A phenylalanine in a loop, with a methionine and an isoleucine nearby and charged side chains around them, marks the site studied here. It belongs to a helix-turn-helix transcriptional regulator from Sutterella wadsworthensis, and the binder was an antibody Fv.

Target: MTQTEHQQLKDYEFLRPAEAALYMRIGRTTLWRWAKERKSFPKPIKMGSTVTVFRRSELDAYLKSLEGERLAAS

Starting antibody: VH: EVQLVESGGGLVQPGGSLRLSCAASGFTISSYYMHWVRQSPGKGLEWVARINTRYGDTRYADSVKGRFTISADTSKNTAYLQMNSLRAEDTAIYYCSREGGGSVVALAYWGQGTLVTVSS VL: DIQMTQSPILLSASVGDRVTITCRASQDIYGFLAWYQQRTNGSPRLLIYSADKLQSGVPSRFSGSRSGTDFTLTISSLQPEDEADYYCQQSVSTPLTFGAGTKVEIK

This is the structural model for those sequences.
Amino acid sequence: MTQTEHQQLKDYEFLRPAEAALYMRIGRTTLWRWAKERKSFPKPIKMGSTVTVFRRSELDAYLKSLEGERLAAS
Amino acid sequence: EVQLVESGGGLVQPGGSLRLSCAASGFTISSYYMHWVRQSPGKGLEWVARINTRYGDTRYADSVKGRFTISADTSKNTAYLQMNSLRAEDTAIYYCSREGGGSVVALAYWGQGTLVTVSS
Amino acid sequence: DIQMTQSPILLSASVGDRVTITCRASQDIYGFLAWYQQRTNGSPRLLIYSADKLQSGVPSRFSGSRSGTDFTLTISSLQPEDEADYYCQQSVSTPLTFGAGTKVEIK
């Protein structure tokens, strides 16, 4: 993944699953597993029967919360 | 029943300060994105700021960055807009609004508005 | 910032008419478009979200559609209580931006 691709995703508030996985630097299978298994992971948003998105600001908050847990545990 | 009630508007001189309140009932404000939107004859509807305390999310329009601060007090179920260094162009009706939640990312609930007049 | 260009500015129609209001986004906003109604001395009221989804409690005579960056609000049979200003709004990115509005008058 290039910095340009990652930077372009920062311009959008809502990311499709492939884009969200790319943004999080994880696989699509891992993205869906985290969404199902981790209570703190952002809930996907349905835009219709066939379109699902993740809100980027919530993905950012999730990543920041993991950093905060690491720092508080130290 | 979801209700939003804005208060704190009034007449203020340029450079002055004012704090708007948005008292919420029928839901817990920490669970939703809350917004301030203002309306004036010259600029129509203009988004001002957003907060979601669950995600630590705040965003501001460029026209108010550094002068306005959005906040929330969960114990009072109330959102606030602190407005400093007010200018004549800040004159507007200020609405508090809540996103619908879930798939409804639009502004589904609105208060009655509170008028802010910035004039010498 | 994303500009939302709304037309017409003023629309005059009779009760029972089909009314169409359009909104064009300056860039792709996908389906992240909402429509609001504002009656005289009232607050905005959400009608349509996600371009074509009817908000709870809104009469079914209201509908929305999308073609690329062009969005349409349709009132299938205008009623007296539909006299109001109508605004579109994109939610794909901050700052959220609104169209300038369309005033719908009853002849």

All structures and outcomes here came from computation, and none was measured at the bench. Numbering runs sequentially along each chain, not by an antibody scheme. Antibody residues are marked heavy-chain or light-chain, and the rest belong to the target.

## Mutant 1

Heavy-chain Y55K/V105L with light-chain V92E was expected to weaken binding greatly. Originally, heavy-chain Tyr55 lay against Glu58 and Ala61, heavy-chain Val105 against Phe14 and Ile45, and light-chain Val92 shared a backbone hydrogen bond with Glu13. Putting glutamate beside Glu13 may have caused repulsion, but the mutant could not be placed reliably, so the cause stayed open.

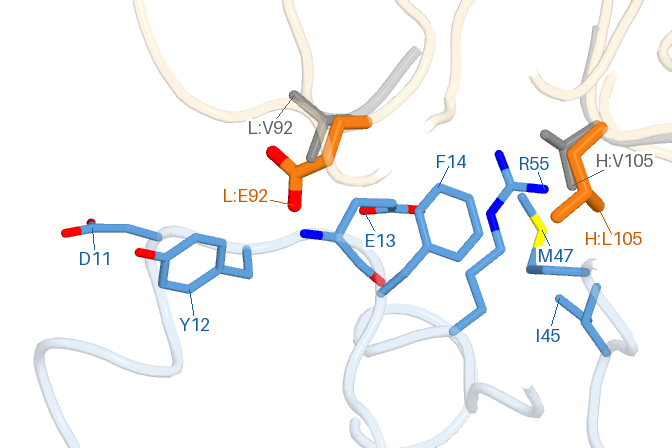
Light-chain V92E and heavy-chain V105L laid onto the earlier pose, with old side chains gray, new ones orange, and target residues including Glu13, Phe14 and Ile45 blue. Only one of the repeated predictions is pictured each time, with dashes for its possible hydrogen bonds; the text counts only contacts that most of the models share.

## Mutant 2

Following heavy-chain S103N, the complex showed improved predicted binding. Serine had hydrogen-bonded to the backbone of Lys46. Asparagine kept that bond and also rested against the lysine, suggesting that a little more reach suited this loop. The replacement was kept.

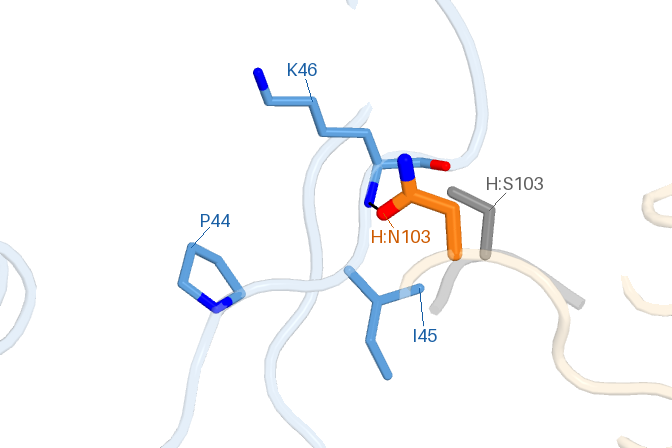
Heavy-chain S103N beside Pro44, Ile45 and Lys46.

## Mutant 3

Heavy-chain N103G was worth a look, because it impaired modelled binding. Glycine, lacking a side chain, gave up Lys46 and only grazed Ile45, while heavy-chain Tyr33 lost its packing against Glu58. Asparagine stayed.

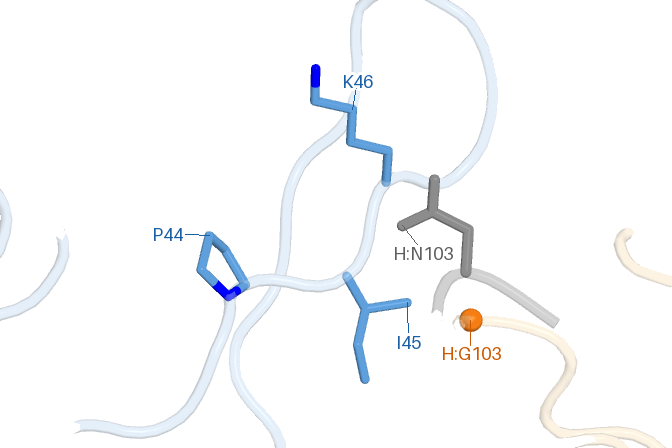
Heavy-chain N103G beside Pro44, Ile45 and Lys46.

## Mutant 4

Light-chain F32G/D52S/S91N: a better binder, by prediction. Light-chain Phe32 had covered Phe14, Met47 and Val53, whereas glycine merely brushed Met47. Light-chain Asn91 skimmed Glu13 and Met47 as well as Phe14, and light-chain position 52 made no lasting contact either way.

Elsewhere, light-chain Tyr30 gained packing against Arg16, and heavy-chain Asp57 against Ser57. Removing the ring may have let the antibody settle differently, though no replacement was tested alone. All three were carried forward.

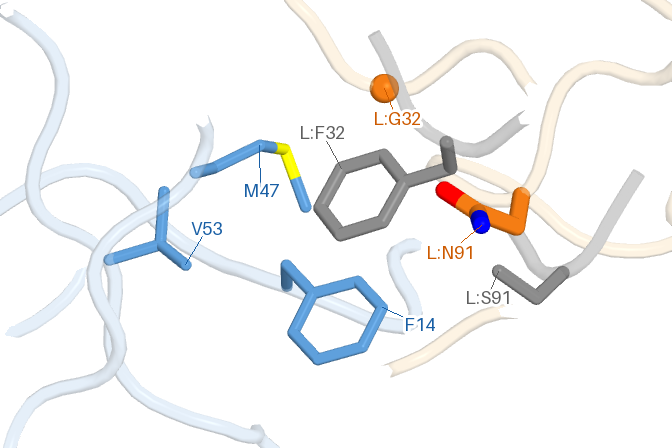
Light-chain F32G/S91N with Phe14, Met47 and Val53.

## Mutant 5

The binder with heavy-chain G101S/V105I and light-chain Y30R was a weaker predicted hit than the best design so far. Light-chain Arg30 gained a salt bridge to Glu19 and contact with Tyr12, but surrendered tyrosine's packing against Arg16, Val51 and Val53. Heavy-chain Ile105 added Met47, and heavy-chain Ser101 found no steady partner. Light-chain Thr94 also lost its hydrogen bonds to Asp11, so the losses may have outweighed the gains.

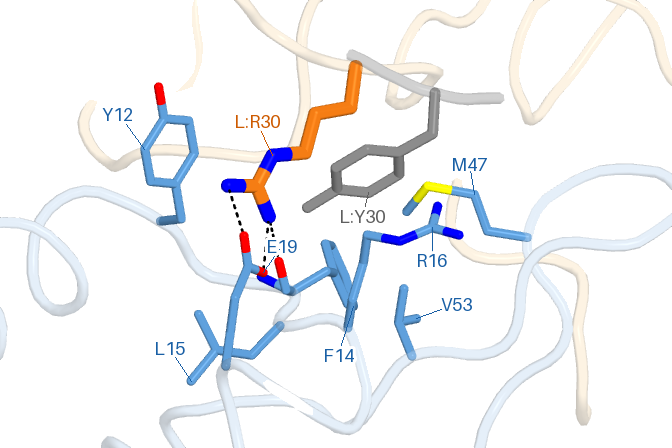
Light-chain Y30R with Tyr12, Arg16, Glu19 and Val53.

## Mutant 6

Heavy-chain R50Y with light-chain G31W/N91L was expected to weaken binding. The salt bridge from heavy-chain Arg50 to Glu13 gave way to a neutral tyrosine's hydrogen bond and packing. Light-chain Trp31 spread over Met47, Gly48 and Val51, while light-chain Leu91 remained marginal. The missing charge pair was a plausible cost, as was light-chain Thr94 again releasing Asp11.

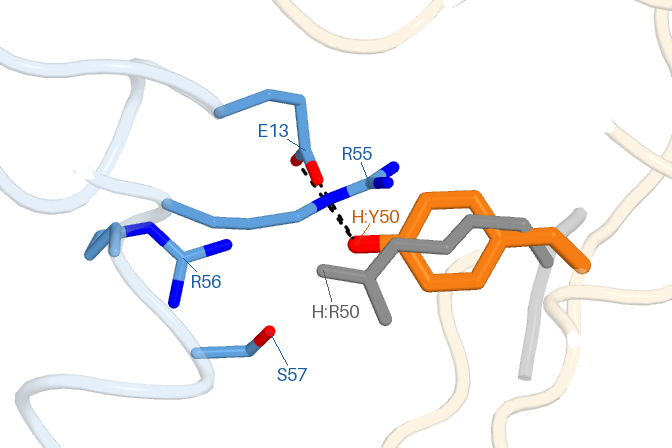
Heavy-chain R50Y with Glu13, Arg55 and Arg56.

## Mutant 7

Following heavy-chain Y33F/Y55R/N103G and light-chain N91G, the complex showed severely impaired predicted binding, and its geometry was uncertain. Heavy-chain Tyr33 had leaned on Arg55 and hydrogen-bonded to Ser57 and Glu58, and phenylalanine lacks the hydroxyl for such bonds. The mutant also removed the heavy-chain Tyr55 ring and repeated the unfavorable heavy-chain N103G, leaving several suspects.

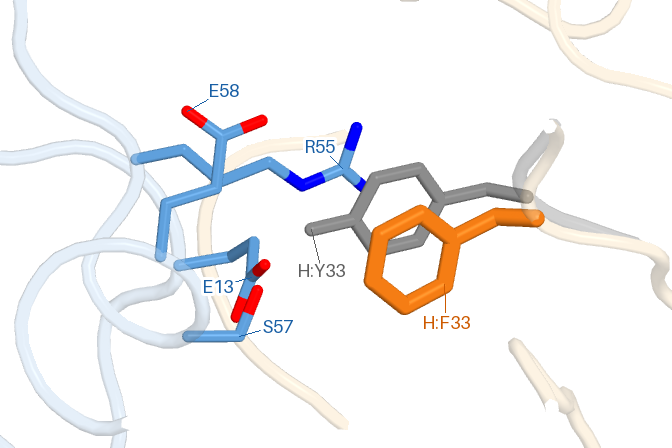
Heavy-chain Y33F with Arg55, Ser57 and Glu58.

## Mutant 8

Heavy-chain R50Y/D57T with light-chain Y30V deserved a look, because it impaired computed binding. The Glu13 salt bridge vanished again, although heavy-chain Thr57 still met Ser57. Light-chain Val30 retained Arg16 and Val51 but lost Val53 and tyrosine's hydrogen bond to the Phe14 backbone, as might be expected of a short, nonpolar side chain. The bonds from light-chain Thr94 to Asp11 went too.

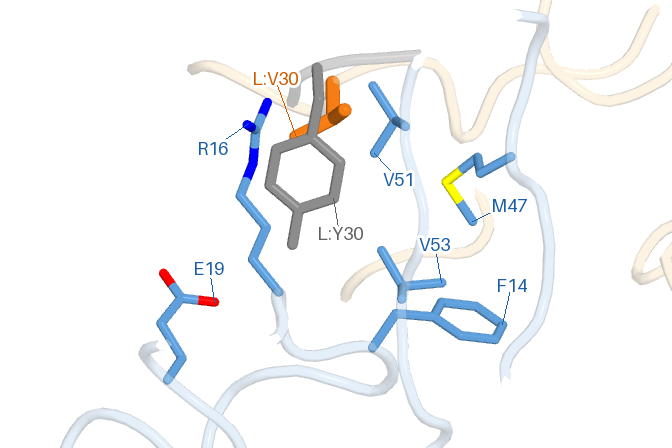
Light-chain Y30V with Phe14, Arg16, Val51 and Val53.

## Mutant 9

Heavy-chain R59N with light-chain D28E/V92L/S93N: a far worse binder in the model. Heavy-chain Arg59 had bonded to the Lys10 backbone, and asparagine did not. Light-chain Glu28 lost aspartate's salt bridge to Arg16 despite having the same charge. Light-chain Leu92 packed against Phe14 and Met47, and light-chain Asn93 still met Tyr12, but their predecessors' bonds to the Glu13 and Asp11 backbone disappeared. Extra hydrophobic contact apparently could not replace this polar network.

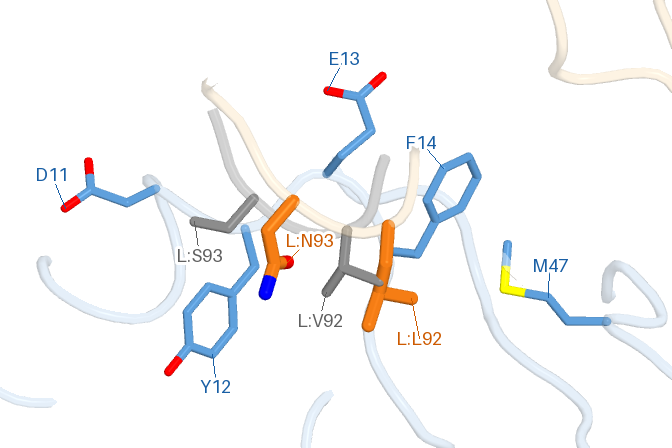
Light-chain V92L/S93N with Asp11, Tyr12, Glu13, Phe14 and Met47.

## Mutant 10

The binder with light-chain G31F was predicted to be comparable to the best design so far. Where glycine had hardly reached Met47, phenylalanine lay across Met47, Gly48 and Val51. The contacts did not explain why this brought no benefit, and glycine stayed.

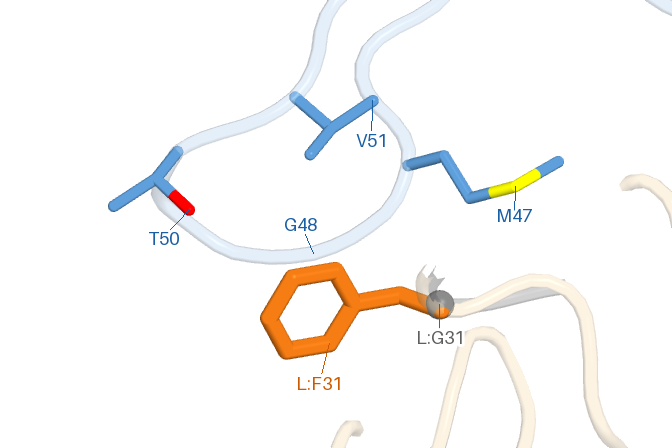
Light-chain G31F with Met47, Gly48 and Val51.

## Mutant 11

Light-chain T94S was expected to leave binding about as it was. Serine preserved the backbone-to-backbone bond with Asp11, although other bonding to that residue, including from light-chain Ser93, dropped away. Threonine's methyl group seemed dispensable, but the mutant was not adopted.

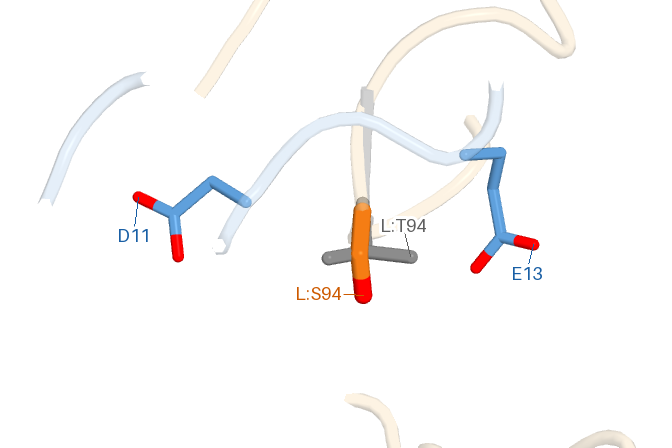
Light-chain T94S with Asp11 and Glu13.

## Mutant 12

Following light-chain Q27R, the complex showed essentially unchanged predicted binding. Both side chains only grazed Tyr12, and the new charge found no partner. Glutamine stayed.

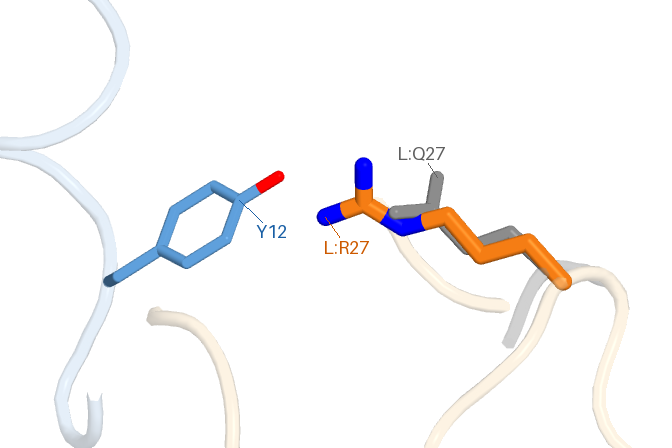
Light-chain Q27R beside Tyr12.

## Mutant 13

Heavy-chain R59S with light-chain Y30D/T94I merited attention, because it sharply impaired modelled binding. Light-chain Asp30 formed a salt bridge with Arg16 in place of tyrosine's broad packing and bond to Phe14. Heavy-chain Ser59 and light-chain Ile94 both lost steady contact, abandoning the backbone of Lys10 and Asp11. Again, a new charge pair seemed poor compensation.

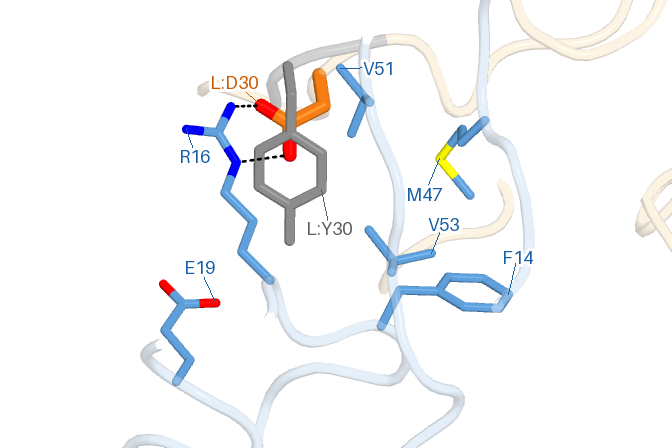
Light-chain Y30D with Phe14, Arg16, Val51 and Val53.

## Mutant 14

Light-chain G31D: no real change in computed binding. Aspartate rested against Met47 more fully than glycine had, but formed no salt bridge or hydrogen bond. As with phenylalanine, packing alone seemed to earn little here, and the replacement was dropped.

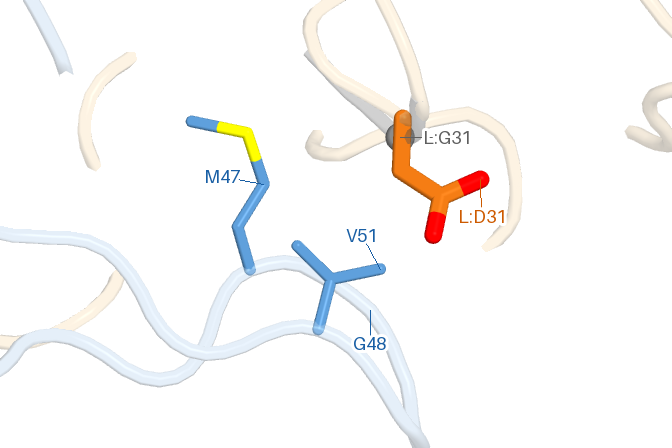
Light-chain G31D with Met47, Gly48 and Val51.

## Mutant 15

The binder with heavy-chain G101S and light-chain G31N/T94S/P95R was a stronger predicted hit than the best design so far. Light-chain Asn31 packed against Met47 and Val51 and, unlike earlier residues there, hydrogen-bonded to the Met47 backbone. Light-chain Ser94 extended its bonding beyond Asp11 to Arg56 and the backbone of Lys10 and Tyr12.

Neither heavy-chain Ser101 nor light-chain Arg95 held a steady contact. Since light-chain T94S alone had been neutral, removing the neighboring proline may have let the loop adjust, though that remained untested. All four replacements were kept.

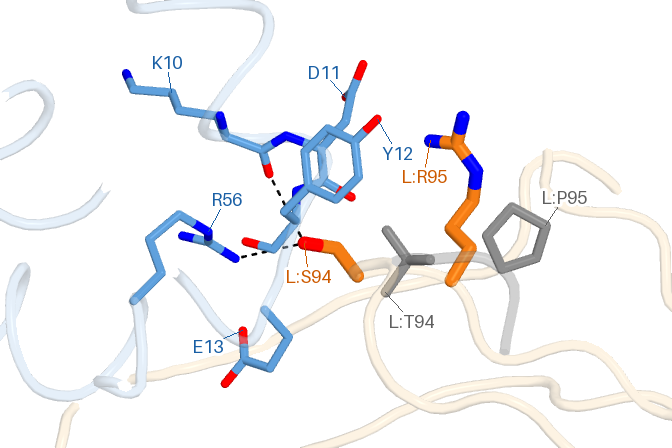
Light-chain T94S/P95R with Lys10, Asp11, Tyr12 and Arg56.

## Mutant 16

Heavy-chain R50F/Y55N with light-chain Y30D/S94G was expected to weaken binding greatly. Heavy-chain Phe50 could not form the Glu13 salt bridge, and heavy-chain Asn55 kept Ala61 but lost Glu58. Light-chain Asp30 paired with Arg16 and met Val51 while giving up Glu19 and Val53. Light-chain Gly94, with no hydroxyl, retained only the backbone link to Asp11. New contacts to Glu58 from heavy-chain Tyr33 and Arg54 evidently fell short of offsetting this.

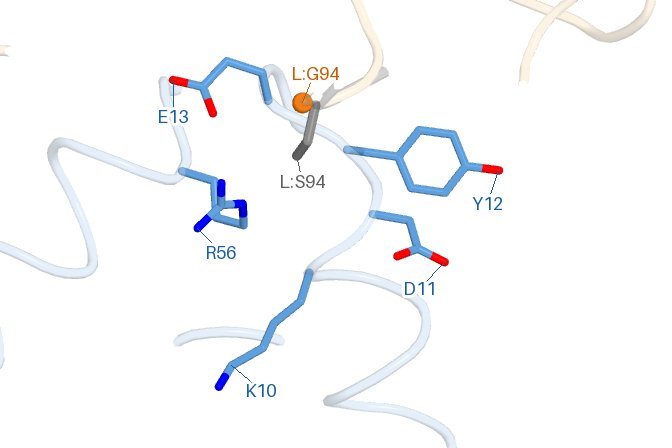
Light-chain S94G with Lys10, Asp11, Tyr12 and Arg56.

## What the target wanted

The overall best was mutant 15, predicted to bind far better than the start. It carried heavy-chain G101S/S103N and light-chain G31N/F32G/D52S/S91N/T94S/P95R.

Final antibody: VH: EVQLVESGGGLVQPGGSLRLSCAASGFTISSYYMHWVRQSPGKGLEWVARINTRYGDTRYADSVKGRFTISADTSKNTAYLQMNSLRAEDTAIYYCSREGSGNVVALAYWGQGTLVTVSS VL: DIQMTQSPILLSASVGDRVTITCRASQDIYNGLAWYQQRTNGSPRLLIYSASKLQSGVPSRFSGSRSGTDFTLTISSLQPEDEADYYCQQNVSSRLTFGAGTKVEIK

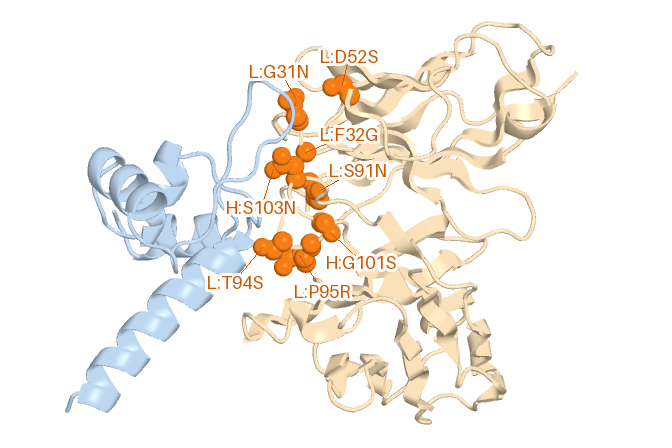
The final complex, with the target pale blue, the binder pale orange and side chains that differ from the start as orange spheres.

The predictions favored hydrogen bonds to the target's backbone. Light-chain Val92, Ser93 and Ser94 followed the stretch from Lys10 to Phe14, with a small hydroxyl side chain suiting the last position. Heavy-chain Asn103 and light-chain Asn31 gripped the backbone at Lys46 and Met47, although only the former was shown to help by itself.

Around these, the favored designs kept tyrosines that could pack and often hydrogen-bond: heavy-chain Tyr33 and Tyr55 along Arg55 to Ala61, and light-chain Tyr30 at Arg16 and Val53. Hydrophobic heavy-chain Val105 covered Phe14 and Ile45. Salt bridges joined heavy-chain Arg50 to Glu13, heavy-chain Glu99 to Arg55, and light-chain Asp28 to Arg16.

The predictions disfavored glycine at heavy-chain position 103, and did not reward bulk alone at light-chain position 31. They also disfavored every mutant that replaced those tyrosines or heavy-chain Arg50 or Arg59, although these replacements always came with others. Above all, they argued against trading the backbone bonds around Asp11 for extra packing or a new salt bridge.